A nanobody against adenylate kinase

How does a protein grip a surface that is part grease, part charge and part bare backbone? This site, on an adenylate kinase from the Terrabacteria group, poses that problem. Leucines lie among flexible lysines, and beside them a strand offers hydrogen bonds that depend on close approach.

The target sequence: MQQNKMVVLITGASHTGKTLLAQKLLEKYKYSVLSIDLLKMGLIRSKNTDLTPKDDEELGFYLWKIVKEIVKTAVENKQNLIVEGCYIPFTWKQDFTEEYLKDILYQVWKNRKLL

The starting nanobody: QVQLVESGGGLVQAGGSLRLSCAVSGRTSSISAMGWFRQAPGKEREFVATIIRTLDVELYADSVKGRFTISRDTAKNMVFLQMNSLKIEDTALYYCAVLDYPDGKDYTDPEDYDYWGQGTQVTVSS

Predicted structure:
């Protein structure tokens, strides 16, 4: 069996929380899912930031600082993880060395002809 | 350069089976996924099935799940589509396609696939 990517970053259309790829990875390899939206609300409600849900641009910078370290940790621990949401910057690769990048897959889900 | 040649299409009765083959040649080391798409007259090209080599998973459109099976022969650079319990609605031109570098792509979107075969016709009769 070929070694899978340990972390899958999924962004795209606003209704994508259960992409076909994510569902298959969960079913076959028992991937865990981190929803960035859930993390966002957790950090706001626990007062780890003064940002509000309306502060999307600032939230993007704030959340990605946290999420990229979660991704690094998952790679280091050999954990299978899907990270999904709209706060993954297009420049995400700049935050990782090649040692991490080889184990990260980035997908943009369009959700056109599948459910 | 990658070239794809489909075969195995034909005329079959509803409820029957066909096996499509796709020979993949050229620079194949960077291919992340090999898939099948189809286009019926007057419709857009649609996703049927793909095998993602780097993740070792297969994805299927809901309309074919349970009836179609995608597989590959790594040694021969071949990809196959076993189509069982065929329906009239499966009538289409079937394309083999490959996706090289997957970053920023959607494995189910035909616009994200890099190389295409010429297609093989499948016609299902009542």
């Amino acid at each position: 069996m070929q070694q899978n990517k340990m972390v899958v970053l999924i962004t795209g259309a606003s209704h994508t929380g259960k992409t076909l790829l994510a569902q298959k990875l969960l079913e076959k390899y028992k991937y865990s899912v981190l929803s960035i939206d859930l993390l966002k609300m957790g950090l706001i409600r626990s007062k780890n930031t003064d940002l509000t849900p309306k502060d999307d641009e600032e939230l993007g910078f704030y959340l990605w600082k946290i999420v990229k370290e979660i991704v690094k940790t998952a790679v280091e621990n050999k954990q299978n993880l899907i990270v999904e949401g709209c706060y993954i910057p297009f420049t995400w690769k700049q935050d990782f060395t090649e040692e991490y990048l080889k184990d990260i897959l980035y997908q943009v889900w369009k959700n056109r002809k599948l459910l | 350069q990658v070239q794809l040649v489909e075969s195995g299409g034909g005329l079959v009765q509803a409820g029957g089976s066909l096996r499509l083959s796709c020979a993949v040649s050229g620079r194949t080391s960077s291919i992340s996924a090999m898939g099948w798409f189809r286009q019926a007259p007057g419709k857009e090209r649609e996703f049927v099935a793909t095998i993602i080599r780097t993740l070792d998973v297969e994805l299927y459109a809901d309309s074919v799940k349970g009836r179609f099976t995608i597989s590959r022969d790594t040694a021969k650079n071949m990809v196959f589509l076993q189509m069982n319990s065929l329906k009239i609605e499966d009538t289409a031109l079937y394309y083999c396609a490959v996706l090289d570098y997957p970053d920023g792509k959607d494995y189910t979107d035909p616009e994200d696939y890099d190389y295409w075969g010429q297609g093989t016709q499948v016609t299902v009769s009542s």

Numbering runs sequentially along each chain, rather than by an antibody scheme. The structures are models, so read every effect on binding as a prediction.

At the outset, the binder's CDR2 loop lies against the target helix bearing Leu21, Lys24 and Lys28, while CDR3 follows the target strand from Leu105 to Trp109. We compare each mutant with the parent sequence, the best design so far. Substitutions always refer to the binder.

We begin with M34L+T54V+V57L+P102S, and computed binding goes down sharply. In the parent, Val57 rests on the target's Lys24 and Tyr29, and Pro102 on its Leu105, while Met34 and Thr54 make little or no contact. Serine may loosen a loop that proline stiffens, but the mutant has no reliable pose in which to check. The parent stays.

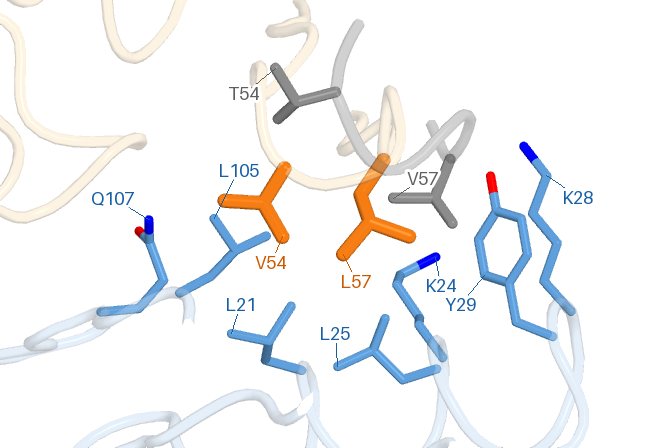
V57L and T54V near target Lys24, Lys28, Tyr29 and Leu105, with old side chains gray, new ones orange and target residues blue. The close-ups each come from a single predicted structure, whose polar contacts are dashed; the description keeps to bonds found in a majority of the models.

With T54M+G104T+K105N+D109G, predicted affinity decreases. The binder shifts, and its backbone pairing slips: position 104 now bonds to the target's Val108 instead of Tyr106. Met54 reaches the target's Met6 and Leu105, but the salt bridges from binder Asp109 to target Lys110 and binder Asp56 to target Lys28 disappear. The new packing apparently cannot cover those losses, and we keep the parent.

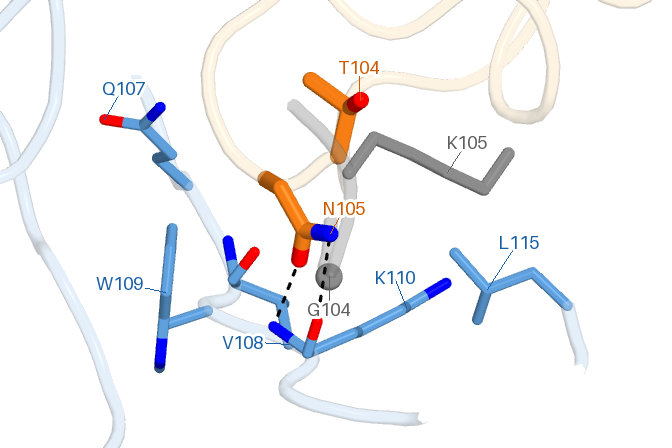
K105N and G104T near target Gln107, Val108, Trp109 and Lys110, with the old binder laid onto the new pose.

Next comes I31R+R53V+D56N+V57L, for which predicted binding is improved. In CDR1, Ile31 had no lasting contact, whereas Arg31 reaches the backbone of target Lys102 and Ile104 and lies against Leu105. Leu57, longer than valine, spans the target's Lys24, Leu25 and Lys28. Asn56 gives up the salt bridge to target Lys28, but binder Glu58 takes it over. Position 53 remains out of contact. The credit cannot be divided, and all four substitutions enter the parent sequence.

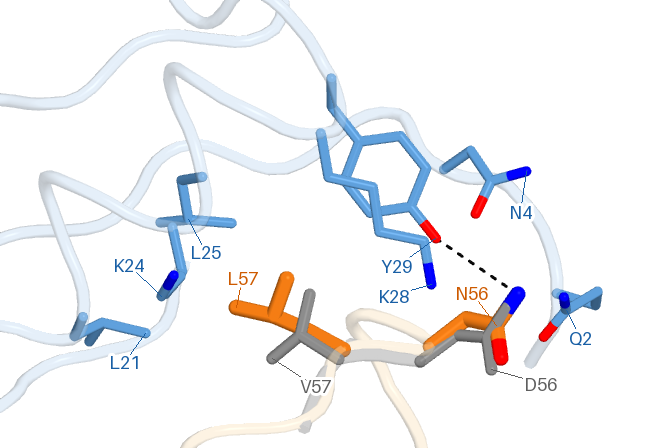
V57L and D56N beside target Lys24, Leu25, Lys28 and Tyr29.

L57G+L59I brings a large decrease in predicted affinity. The binder's two leucines had covered the target helix from Leu20 to Lys28, including the greasy stems of its lysines. Glycine removes one side chain, and isoleucine moves the other's branch toward the backbone. Poorer coverage is a plausible cause, though no dependable pose emerges. Both leucines stay.

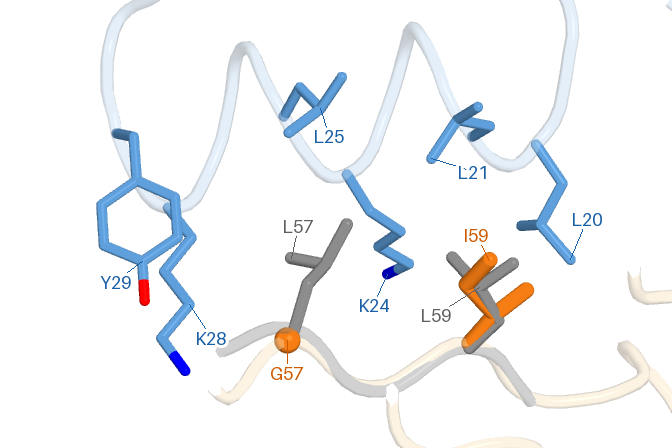
L57G and L59I laid onto the earlier pose, near target Leu20, Lys24, Leu25 and Lys28.

In the mutant T54V+Y107F, computed binding goes up. Each substitution removes a hydroxyl. Thr54 only grazed the target's Leu105, while Val54 settles against its Met6. Phe107 keeps the tyrosine's contacts with target Leu21 and Gln107 and adds Leu105. Burying a hydroxyl without a partner is costly, so nonpolar groups probably suit this patch better. This becomes the parent sequence.

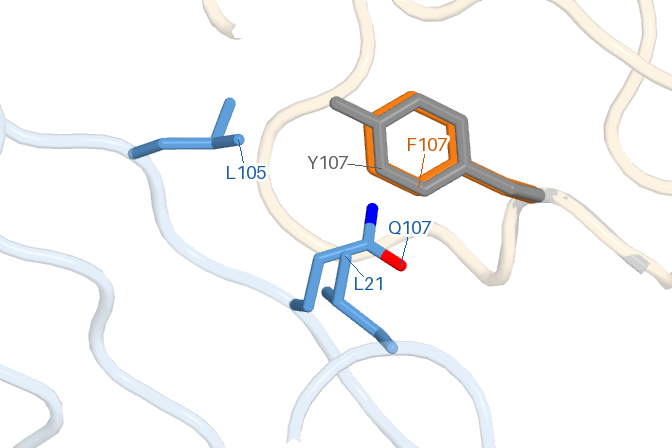
Y107F among target Leu21, Leu105 and Gln107.

For K105Y+D106L, predicted binding is greatly reduced. Binder Lys105 had made backbone hydrogen bonds with target Gln107 and Val108, and tyrosine only brushes this region. Leu106 still touches the target's Trp109 but loses the aspartate's bond to the Lys110 backbone. The added bulk seems a poor exchange for strand pairing, and neither substitution is kept.

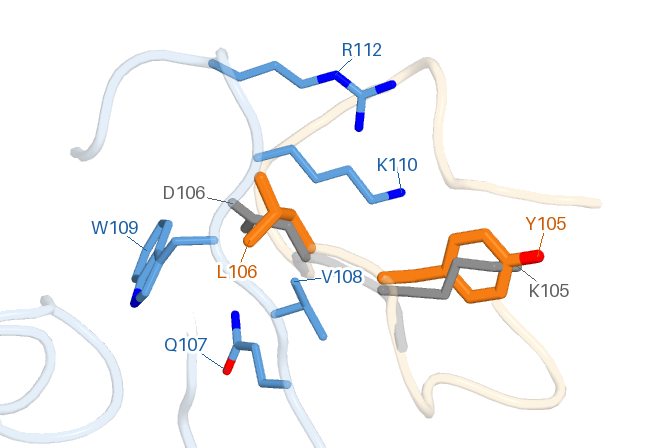
D106L and K105Y near target Gln107, Val108, Trp109 and Lys110.

Now take N56V+D106N: predicted affinity increases. Val56 makes the same backbone hydrogen bonds to target Lys28 and Tyr29 as asparagine did. Asn106 stays on the target's Trp109, joined by binder Thr108, but lets go of target Lys110, as does binder Asp112. These contacts do not readily explain the gain. We carry both substitutions forward.

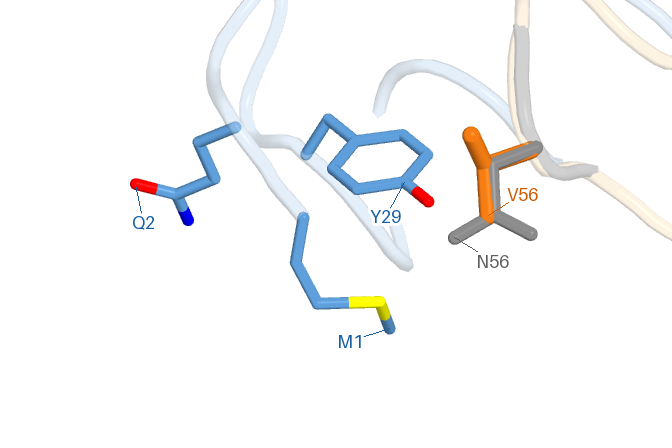
N56V near target Met1, Gln2 and Tyr29.

Computed binding for L59Y+D103T+G104L+T108K goes down steeply. No trustworthy pose is found, so we reason from the parent. There, binder Asp103 forms a salt bridge with target Lys93, which threonine cannot do, and Gly104 pairs with the backbone of target Tyr106, where leucine may crowd. Tyr59 adds bulk at the helix, and Lys108 brings charge toward target Trp109. Any of these could contribute. The parent stands.

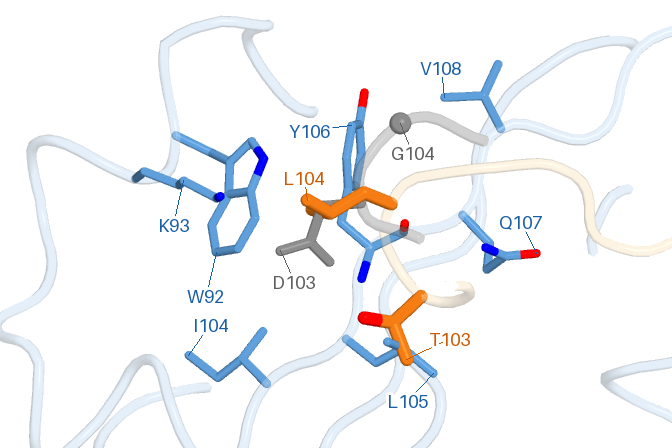
D103T and G104L laid onto the earlier pose, near target Lys93, Tyr106 and Val108.

With S30R+F107Y, predicted binding is heavily reduced. Unlike serine, Arg30 makes several contacts, including a salt bridge to the target's Asp103. But the pose moves, and binder Arg31 loses its bond to target Lys102. Tyr107 leaves the target's Leu21 and Leu105 for Gln107 and Trp109. The new polar contacts may come at the expense of nonpolar packing, and the mutant is set aside.

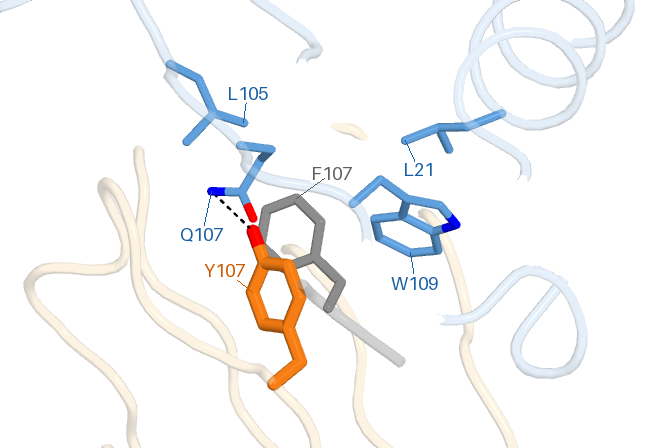
F107Y with target Leu21, Leu105, Gln107 and Trp109.

L59K+F107R makes predicted affinity decrease markedly. Leu59 had lain on target Leu20 and Lys24, and Phe107 on target Leu21 and Leu105. Both become positively charged, facing leucines on a surface already rich in lysine. Repulsion and the cost of burying charge are likely reasons, although the model finds no convincing pose. We stay with the parent.

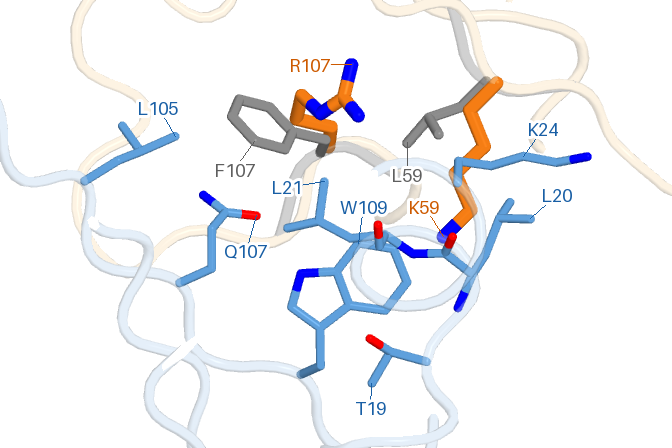
F107R and L59K laid onto the earlier pose, near target Leu20, Leu21, Lys24 and Leu105.

Under V56D+P102S+N106D+F107Y, computed binding goes down. Asp56 keeps the same backbone bonds, and Asp106 recovers contact with target Lys110, as does binder Asp112. However, Ser102 scarcely reaches target Leu105 and loses proline's backbone bond to target Gln107, while Tyr107 also comes off that leucine. Covering the leucine may matter more than engaging the lysine. The parent is retained.

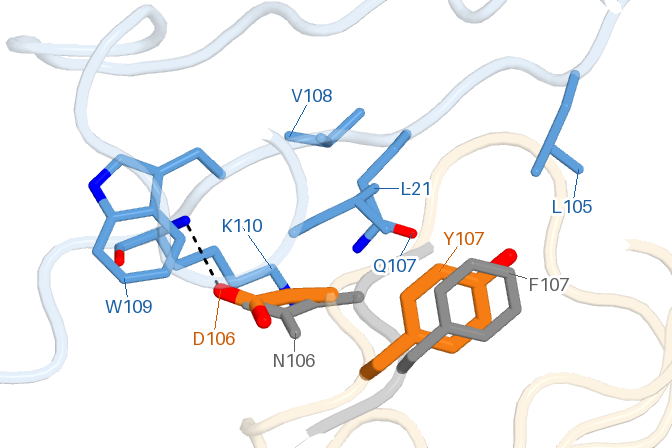
F107Y and N106D near target Leu21, Leu105, Trp109 and Lys110.

The mutant I52T+L55Q+L57F+F107W shows a large drop in predicted affinity. Ile52 only skimmed target Leu21, but Leu55 sat among the target's Met6, Leu25 and Leu105, an unpromising place for a polar amide. Phe57 and Trp107 enlarge side chains that already packed against the target. Lacking a credible pose, we cannot separate polarity from crowding. Nothing carries forward.

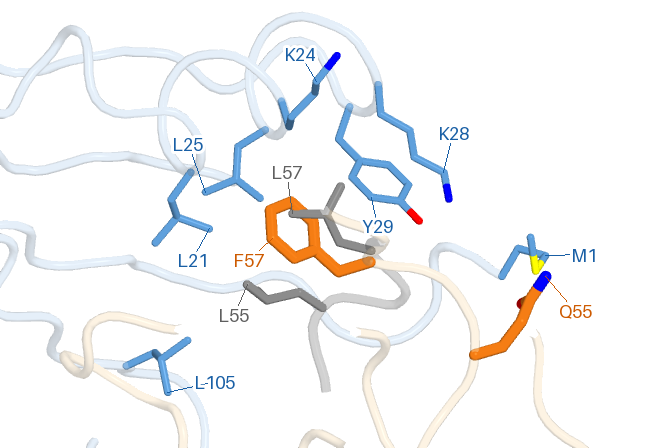
L55Q and L57F laid onto the earlier pose, near target Leu25, Lys28, Tyr29 and Leu105.

For L55Y+G104I, computed binding again goes far down. Tyrosine puts a ring and a hydroxyl into the nonpolar space Leu55 filled, and isoleucine puts a branched side chain where glycine pairs with target Tyr106. Either might obstruct the fit, but the pose is too uncertain to tell. The parent is unchanged.

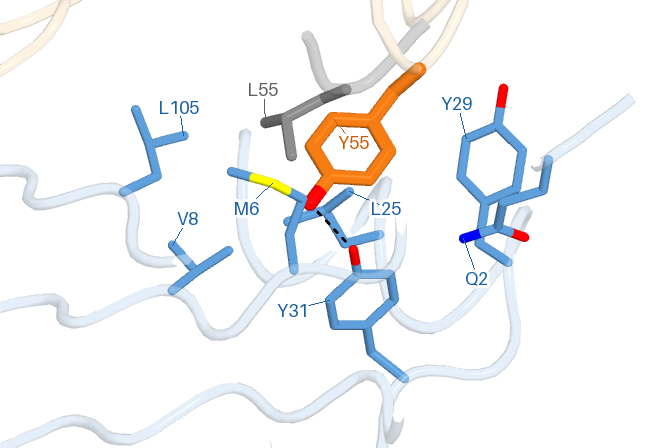
L55Y near target Met6, Val8, Leu25, Tyr29 and Leu105.

With G104V+T108R, predicted binding is sharply reduced. Arginine replaces a compact threonine on target Trp109, close to Lys110, and valine adds bulk at the backbone pairing with target Tyr106. Again there is no reliable pose, though the recurring trouble when Gly104 is replaced suggests limited room there. We keep the parent.

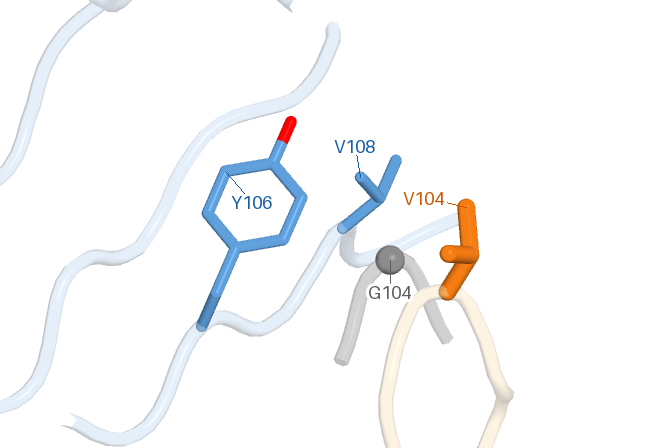
G104V beside target Tyr106 and Val108.

K105R+T108S decreases predicted affinity substantially, although both substitutions are conservative. Arg105 retains the backbone bond to target Gln107 but loses lysine's pairing with target Val108. Ser108, lacking threonine's methyl, comes away from target Trp109. So a side chain can apparently influence bonds that only its backbone makes. The parent remains.

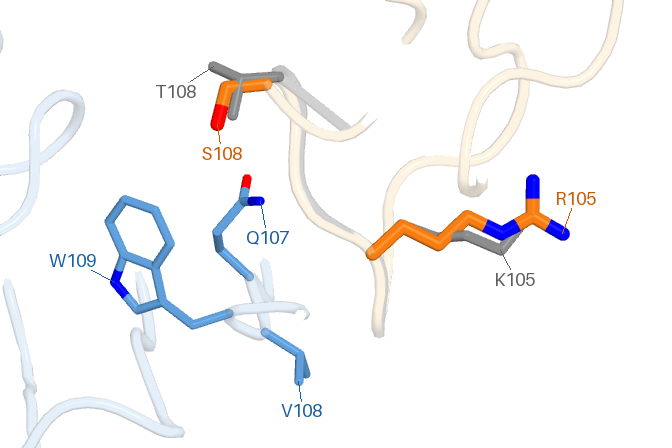
K105R and T108S near target Gln107, Val108 and Trp109.

With L57I+G104A, computed binding goes down a long way. Ala104 preserves the backbone bond to target Tyr106 and even packs against it. Ile57, however, trades the target's Leu25 and Lys28 for Tyr29, while binder Leu55 leaves target Leu25 and binder Val56 loses both backbone bonds. The visible damage lies in CDR2, though the alanine may share responsibility. The mutant is not adopted.

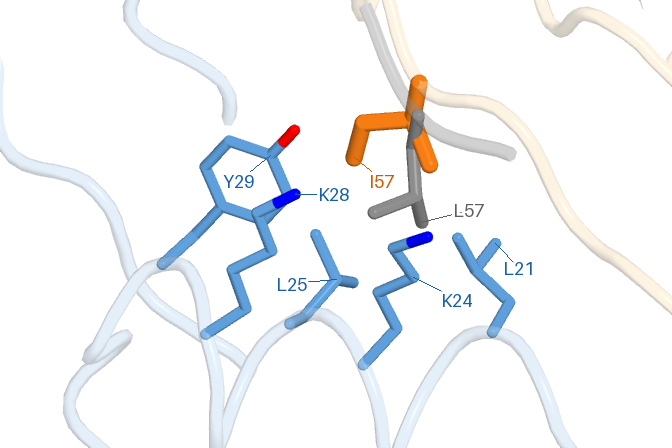
L57I beside target Lys24, Leu25, Lys28 and Tyr29.

The best design overall is therefore the parent we have been holding, I31R+R53V+T54V+D56V+V57L+D106N+Y107F relative to the start. Its predicted binding is greatly improved, and its interface is modelled with confidence.

Its sequence: QVQLVESGGGLVQAGGSLRLSCAVSGRTSSRSAMGWFRQAPGKEREFVATIIVVLVLELYADSVKGRFTISRDTAKNMVFLQMNSLKIEDTALYYCAVLDYPDGKNFTDPEDYDYWGQGTQVTVSS

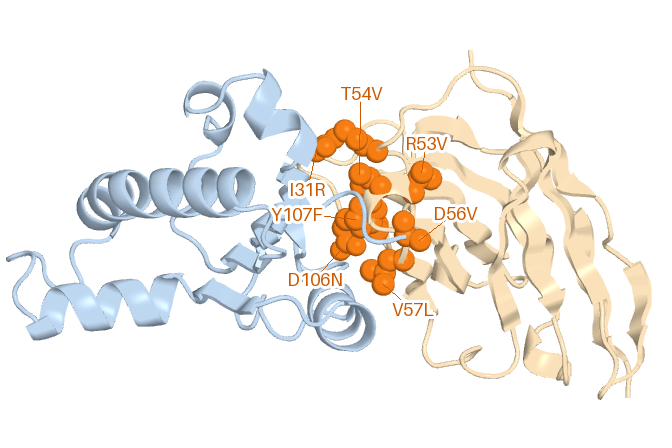
The final complex, with the target pale blue, the binder pale orange and side chains that differ from the start as orange spheres.

What does this target want? Bearing in mind that the substitutions always came in groups, the predictions favor nonpolar side chains of closely matched shape over the target's Met6, Leu20, Leu21, Leu25 and Leu105. On the binder, that means Val54, leucines at 55, 57 and 59, and Phe107.

Along the target strand, they favor backbone pairing through the binder's Gly104 and Lys105, with Pro102 on target Leu105, and Asn106 and Thr108 on target Trp109. Charged side chains fit around the edges: binder Arg31 reaches the target backbone, binder Glu58 meets target Lys28, and binder Asp103 meets target Lys93. Salt bridges to target Lys110 appear dispensable.

The predictions disfavor mutants that put polar groups or larger rings into the leucine patch, add a side chain at binder position 104, or disturb the strand pairing, even when they gain contacts elsewhere.